The target is a bacterial DUF952 domain-containing protein.

Target sequence: MPADIRPDKTYVFHFCRQKDWENAIETGRYHGSELDQRDGFIHFSTAGQVRETAALHLEGIQDLVLLQIEADSLGDALKWEPSRGGILFPHLYGALHIDQVIAAYPLQLDEAGQHIFPDLGQ

Starting nanobody, numbered sequentially along its chain: QVQLVESGGGLVQPGRSLRLSCAASGYTISGKIMAWYRQAPGKQRELVASIFKKDNTLYADSVKGRFTISRDNGKNTVYLQMNSLKPEDTAVYYCNVAVSNYWGQGTQVTVSS

Folding the sequences together gives this model.
């Protein structure tokens, strides 16, 4: 067989409030924020998009949790669609099952009020 | 059949520590989301701590910096280290397999001067 150059796993990320995550663990499913439900899909970000998304829409929020999901686990329900600035963003049409989440990171604020992100590997 | 057995609760003075254990059988905890909940008399059950597949953790604000969730996959056991205990930590503590209906019987923690 030809050499199989396997790409690294692709991760997508979602910002949620810690209380919403706590509720989702109890039910097993997360249906998105009020904004997500209004728009009809759960907004995700790539590792390269999270900082700008937080700065534009989530500035100063102290109870944020960043969820990490392997994009492949979301299947065909994950669509890449133009959004802010015409750039493609990952949108999940459907609920997020809790067992698809591989990590959750509480986001602290720095001295300037901006969120501190963990190493997301991209 | 899944069985979760909590242990390690007791009566302690404020400022002291306890370590809770949750031994699982009939279910492998490796690669799963595991959680500790607590319920004080007359209150709703609340999530205290959770641990994810990558072993990163999430805590309720009321316990952040004082409690630590961990697991030993070899012993199929989840732990809750509770430091700097306060009277408001008094509750029955339950471990749980997230997204499932498997609960242990709970272990009582009482913090009283």
């Amino acid at each position: 067989m030809p050499a199989d150059i396997r790409p690294d796993k692709t991760y997508v990320f979602h910002f949620c409030r810690q209380k919403d995550w706590e509720n989702a663990i109890e039910t097993g499913r997360y249906h998105g924020s009020e904004l997500d439900q209004r728009d009809g899909f759960i907004h995700f970000s790539t590792a390269g998009q999270v900082r700008e998304t937080a700065a534009l829409h989530l500035e100063g929020i102290q109870d944020l949790v960043l969820l990490q999901i392997e994009a492949d686990s979301l299947g065909d329900a994950l669509k890449w669609e133009p959004s802010r600035g015409g750039i493609l963003f990952p949108h999940l049409y459907g609920a997020l099952h809790i067992d698809q989440v591989i990590a959750a990171y509480p986001l602290q604020l720095d001295e300037a009020g901006q969120h501190i992100f963990p190493d997301l590997g991209q | 059949q899944v069985q979760l057995v909590e242990s390690g609760g007791g009566l302690v003075q404020p400022g002291r520590s306890l370590r809770l254990s949750c031994a699982a059988s009939g279910y492998t905890i490796s690669g799963k989301i595991m959680a500790w909940y607590r319920q004080a008399p007359g209150k709703q059950r609340e999530l205290v701590a959770s641990i994810f597949k990558k072993d990163n953790t999430l805590y309720a604000d009321s316990v952040k910096g004082r409690f630590t969730i961990s697991r030993d996959n070899g012993k199929n056991t989840v732990y809750l280290q509770m430091n700097s205990l306060k009277p408001e930590d008094t509750a029955v503590y339950y471990c749980n397999v997230a997204v499932s209906n498997y609960w242990g019987q709970g272990t009582q923690v009482t913090v009283s001067s």

All structures and effects described here came from computational prediction, and none was confirmed by experiment.

Trial 1 introduced I33→P and N56→H into the starting nanobody, the initial template, and predicted affinity decreased sharply. In the template, I33 of CDR1 packed against target I98, while N56 of CDR2 lay on target A103 and hydrogen-bonded to the backbone of A104. The variant could not be placed reliably on the target, so its contacts were unknown. Proline may have distorted the loop, or histidine may have been too bulky beside the target strand.

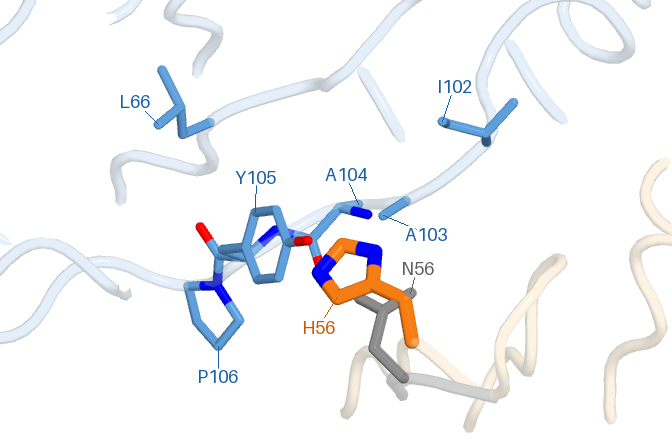
N56→H near target A103 and A104, overlaid on the template pose, with the old side chain gray, the new one orange and target residues blue. Each close-up shows one of several predicted models, with close polar atoms joined by dashes; the description keeps to bonds found in a majority of the models.

In trial 2, S50→M with K53→G was predicted to be very harmful. Both CDR2 residues had made only marginal contact, S50 with target W21 and I25, and K53 with target I102. No dependable pose emerged. Light contact need not mean spare room, and methionine may have crowded the site, while glycine could have loosened the loop.

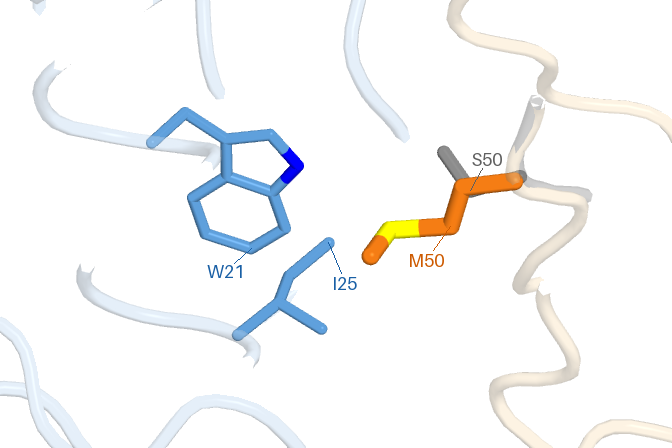
S50→M near target W21 and I25, overlaid on the template pose.

Trial 3 combined K53→Q, L58→V and V99→G, which were predicted to weaken binding greatly. Binder L58 had rested on a largely nonpolar patch formed by target Q18, W21, V65 and P106, and V99 of CDR3 on target I98. Shortening both plausibly removed hydrophobic packing, but with the pose uncertain, no single substitution could be blamed.

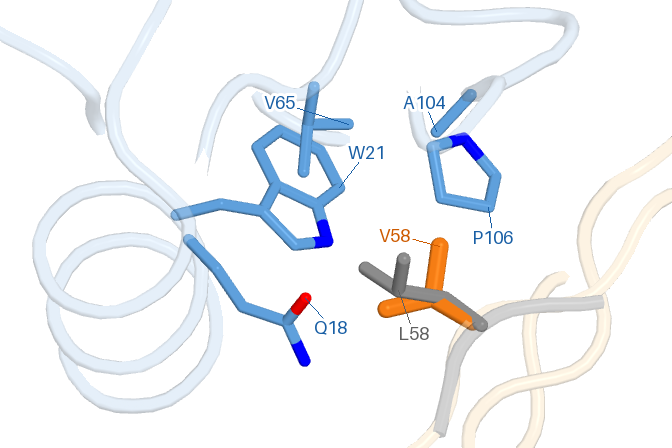
L58→V among target Q18, W21, V65 and P106, overlaid on the template pose.

Trial 4 paired Y59→R with V99→T, and predicted affinity fell steeply. Y59 of CDR2 had hydrogen-bonded to target Q18 through its backbone, which arginine could in principle also do, and threonine resembles valine in shape. The former contacts therefore did little to explain why no reliable complex was found.

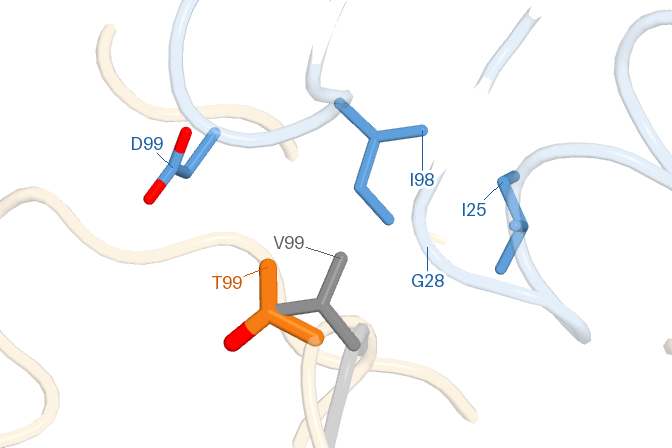
V99→T near target I25, G28 and I98.

I33→G and K54→R, in trial 5, were predicted to be strongly harmful, leaving the binding pose unresolved. Glycine removed the side chain that had met target I98. Arginine kept the charge of K54, a CDR2 residue that had packed on target I102, although its broader tip might also have mattered.

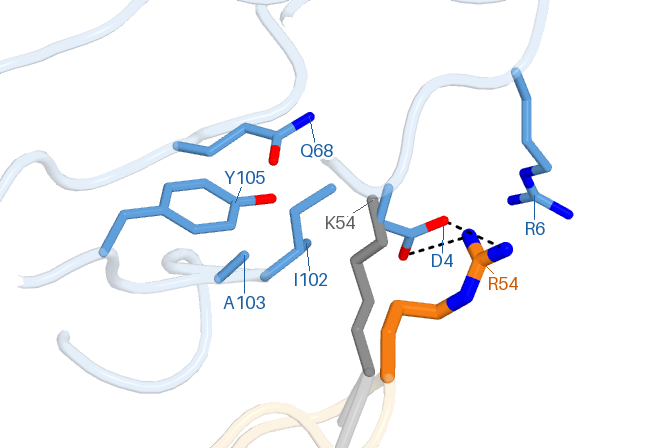
K54→R near target Q68, I102 and A103.

Trial 6 made the substitutions I33→W, N56→W and T57→F, with a large decrease in predicted affinity. Aromatic rings replaced the binder residues that had packed on target I98 and A103, as well as T57 of CDR2, which had only grazed target A104 and P106. No convincing pose remained, perhaps because the surface could not accommodate so much added bulk.

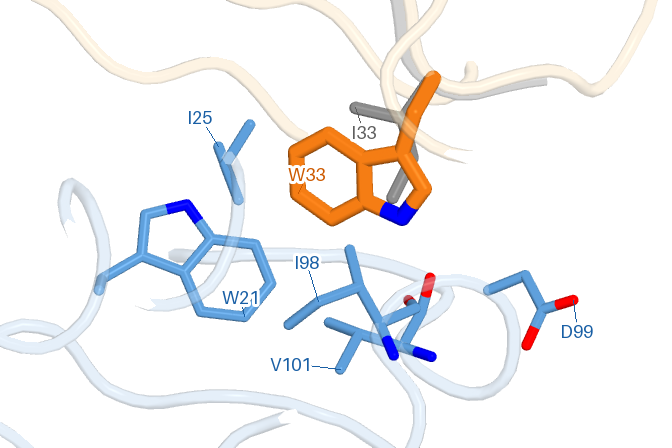
I33→W near target W21, I25 and I98, overlaid on the template pose.

For trial 7, S50→P and K53→R were predicted to weaken binding severely. Neither position had touched the target more than lightly, and the variant had no trustworthy pose. Arginine is a conservative replacement for lysine, whereas proline restricts the backbone and lacks an amide hydrogen, so disruption at position 50 was the likelier explanation.

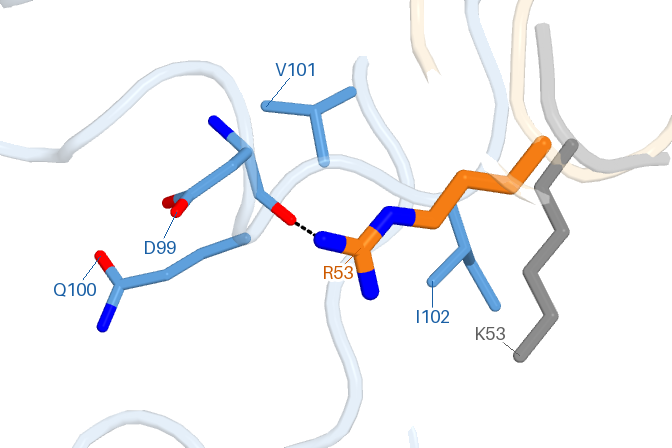
K53→R near target V101 and I102.

Trial 8 brought together I33→D, N56→Q and Y59→L. Predicted affinity dropped markedly, and the nanobody found no well-defined placement. Aspartate put a charge where the binder had met hydrophobic target I98, and the longer glutamine may have been unable to reproduce the hydrogen bond to the backbone of target A104.

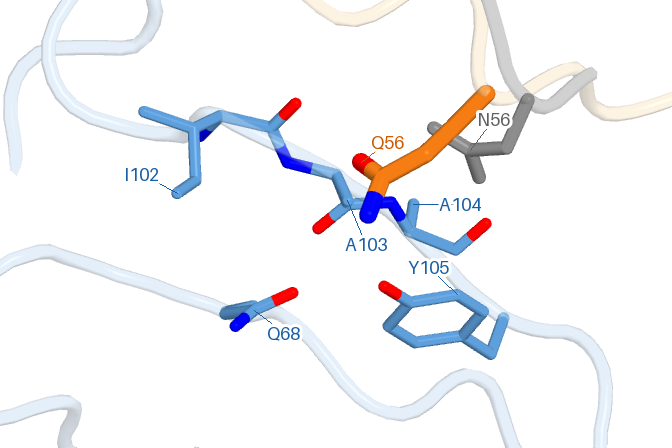
N56→Q near target A103, A104 and Y105, overlaid on the template pose.

In trial 9, K53→W with L58→N was predicted to be highly harmful. Asparagine is close to leucine in size but polar, and would be expected to suit target V65 and P106 poorly. Tryptophan also added bulk near target I102. Without a reliable pose, both explanations remained conjecture.

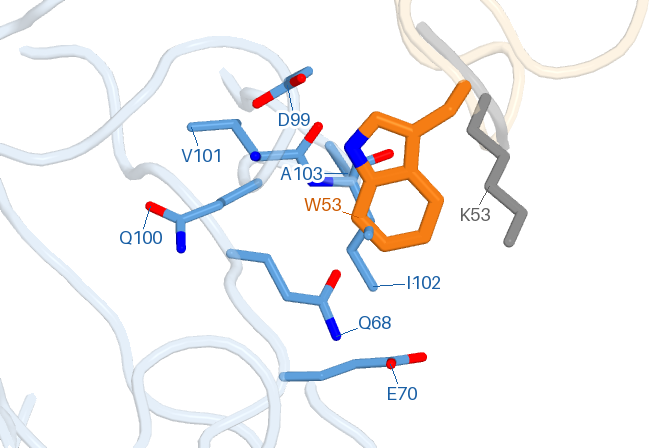
K53→W near target E70, V101 and I102, overlaid on the template pose.

Trial 10 tested N56→L and L58→M, which were predicted to weaken binding substantially. The pose was again uncertain. Leucine has no side-chain group able to hydrogen-bond to the backbone of target A104, and methionine, although nonpolar, lacks the branched shape that had fitted against target V65 and P106.

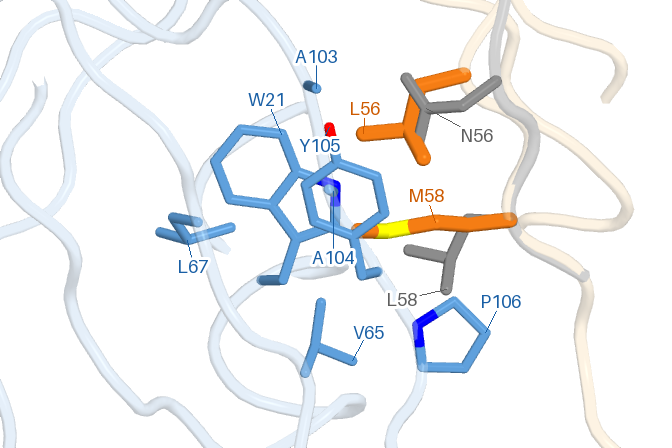
N56→L and L58→M near target V65, A103, A104 and P106, overlaid on the template pose.

With G31→T and N56→S in trial 11, predicted affinity increased greatly. Position 31 of CDR1 made no consistent target contact before or after. S56 kept the packing on target A103 and the hydrogen bond to the A104 backbone, and added packing on Y105. Binder K53 also gained a backbone-to-backbone hydrogen bond with target I102, although binder L58 lost contact with target W21. The smaller polar residue probably let CDR2 settle closer to the target strand, but T31 may have helped indirectly. This variant became the template.

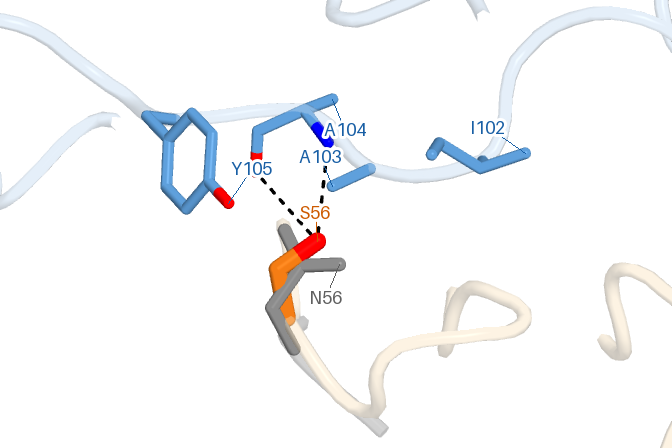
N56→S beside target I102, A103, A104 and Y105.

Trial 12 applied T31→S, I33→A and S56→Q, a set predicted to be very harmful. No credible pose was obtained. Alanine was probably too short to replace I33, which in this template touched target W21 as well as I98, and glutamine restored bulk where serine had fitted against the strand.

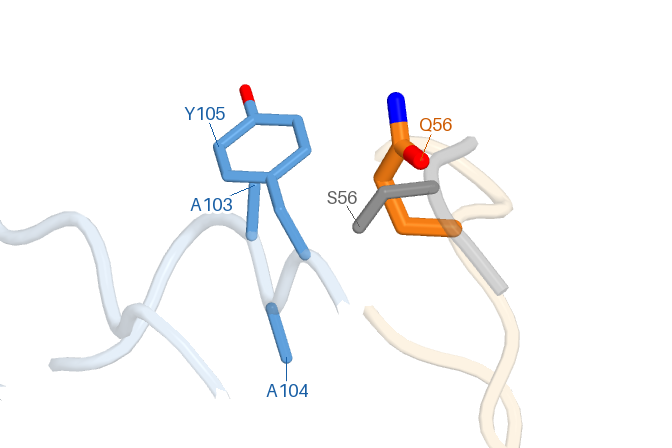
S56→Q beside target A103, A104 and Y105.

S56→F and L58→Y followed in trial 13, and predicted affinity decreased steeply. Phenylalanine could not supply serine's hydrogen bond, and tyrosine enlarged a side chain that had packed on target V65, A104 and P106. The neighboring rings may have held CDR2 away from the target, though the pose was too uncertain to tell.

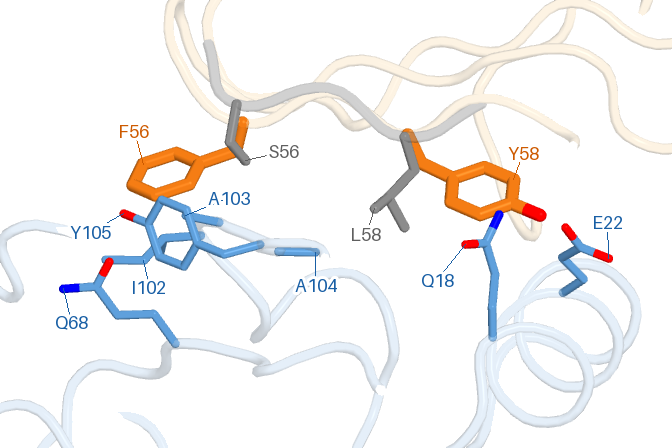
S56→F and L58→Y near target Q18, E22, A103 and A104, overlaid on the template pose.

In trial 14, K54→L and V99→G were predicted to strengthen binding. L54 retained lysine's backbone hydrogen bond with target I102 and its packing on I102 and A103, nonpolar residues that plausibly suited an uncharged side chain better. G99 only brushed target I25, G28 and I98, where valine had packed on the latter two, while framework residue Y37 of the binder gained contact with target E26. Valine was evidently dispensable here, suggesting that the other substitutions had caused the loss in trial 3. Both changes were carried into the template.

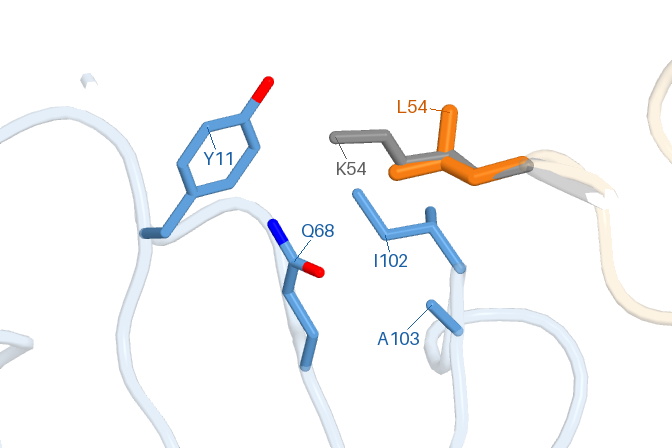
K54→L beside target I102 and A103.

Trial 15 combined I33→V with L58→Y and was predicted to weaken binding greatly. Y58 formed hydrogen bonds to target Q18 and E22 and packed on W21, E22, V65 and P106. However, V33 kept target I98 but lost W21, binder Y37 left target E26, and target I102 lost both its packing with binder F52 and its backbone hydrogen bond with binder K53. The new contacts seemed to come at the cost of the fit along the strand.

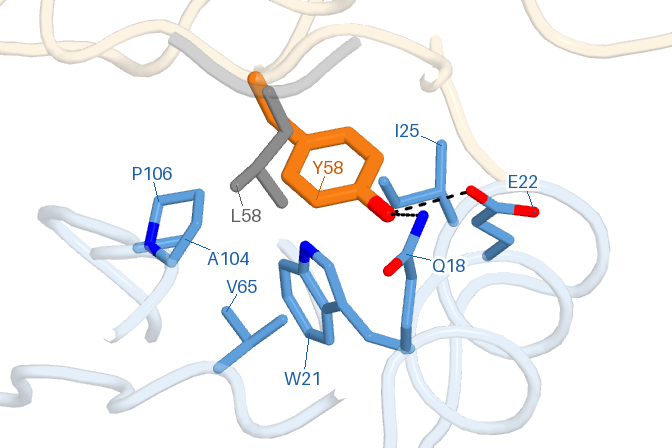
L58→Y among target Q18, W21, E22, V65 and P106.

Trial 16 introduced L54→E and S56→N, and predicted affinity decreased. E54 lost leucine's contacts and lay near target E70, where the like charges probably repelled. N56 still bonded to the backbone of target A104 but no longer packed on Y105. Binder I33 gained target I25, yet the bond between binder K53 and target I102 disappeared, as did framework contacts from Y37 and L47 to target E26 and E22.

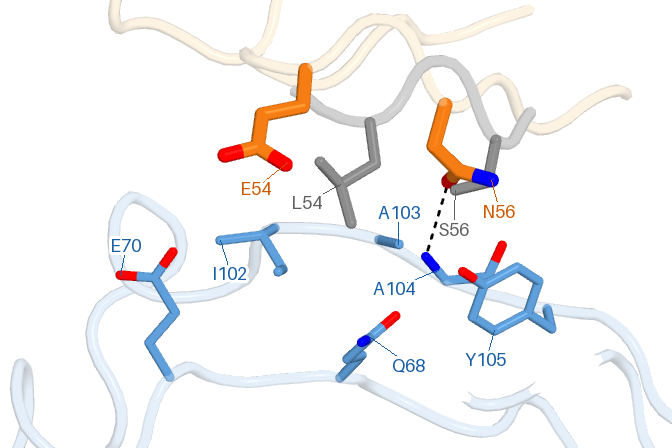
L54→E and S56→N near target E70, I102, A103 and A104.

I33→W with S56→G, in trial 17, was predicted to be strongly harmful. W33 packed widely, on target W21, I25, I98, V101 and A104, and hydrogen-bonded to the backbones of I98 and V101. Binder L47 and L58 also gained contacts. But binder F52 lost target W21 and V101, binder Y37 lost target E26, and G56 gave up serine's hydrogen bond, scarcely reaching target A104. Tryptophan apparently competed with F52 for the same surface, so its additional contacts did not make a better interface.

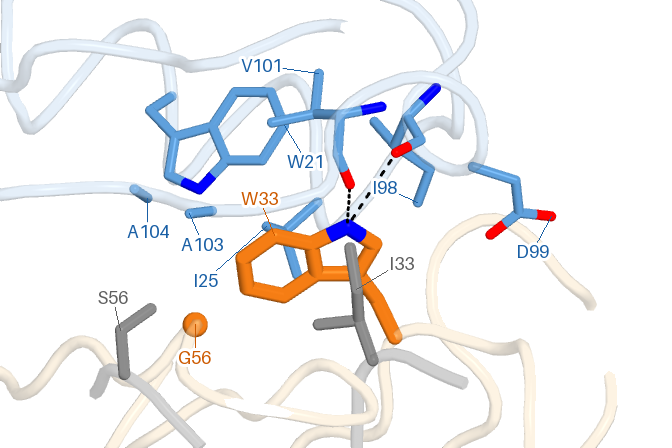
I33→W and S56→G near target W21, I98, V101 and A104.

In trial 18, F52→Y, K53→R and S100→T were together predicted to be helpful. Y52 of CDR2 kept its packing on target W21, V101, A103 and A104, lost that on I102, and added a hydrogen bond to W21, presumably through its hydroxyl. R53 preserved lysine's contacts with target I102 and formed a salt bridge with target E70, supporting the idea that proline had been the problem in trial 7. Position 100 of CDR3 had no consistent target contact in either form. The new polar interactions offered a plausible explanation, though neither was tested alone, and all three substitutions were kept.

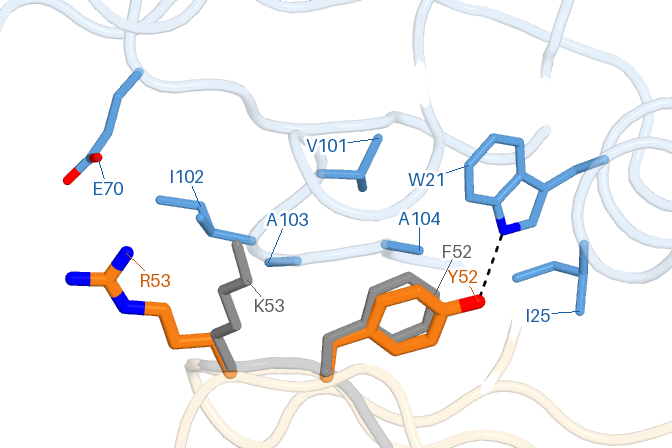
F52→Y and K53→R near target W21, E70, V101 and I102.

This variant was the best overall, with a confidently modelled interface and much higher predicted affinity than the starting nanobody. It carried G31→T, F52→Y, K53→R, K54→L, N56→S, V99→G and S100→T.

Final sequence: QVQLVESGGGLVQPGRSLRLSCAASGYTISTKIMAWYRQAPGKQRELVASIYRLDSTLYADSVKGRFTISRDNGKNTVYLQMNSLKPEDTAVYYCNVAGTNYWGQGTQVTVSS

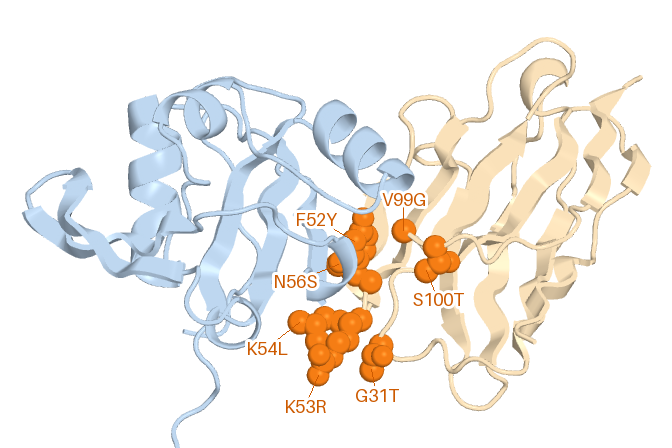
The whole final complex, with the target pale blue, the binder pale orange and side chains that differ from the start as orange spheres.

The predictions favored a binder whose CDR2 lay closely along the target strand from I102 to P106, with backbone hydrogen bonds from binder positions 53 and 54 to target I102. The preferred side chains were tyrosine at 52 against target W21, arginine at 53 toward target E70, leucine at 54 on target I102 and A103, and a small, polar serine at 56 bonding to the target A104 backbone. Binder L58 on target V65 and P106 and binder I33 on target I98 supplied hydrophobic packing, supported by binder L47 on target E22 and the Y59 backbone bond to target Q18.

The predictions disfavored variants with negative charge near target E70, a bulky residue or glycine at binder position 56, or any tested replacement of binder I33, S50, L58 or Y59. Because substitutions always came in groups, these preferences were inferences, but they consistently favored preserving the fit along the strand over adding contacts that disturbed it.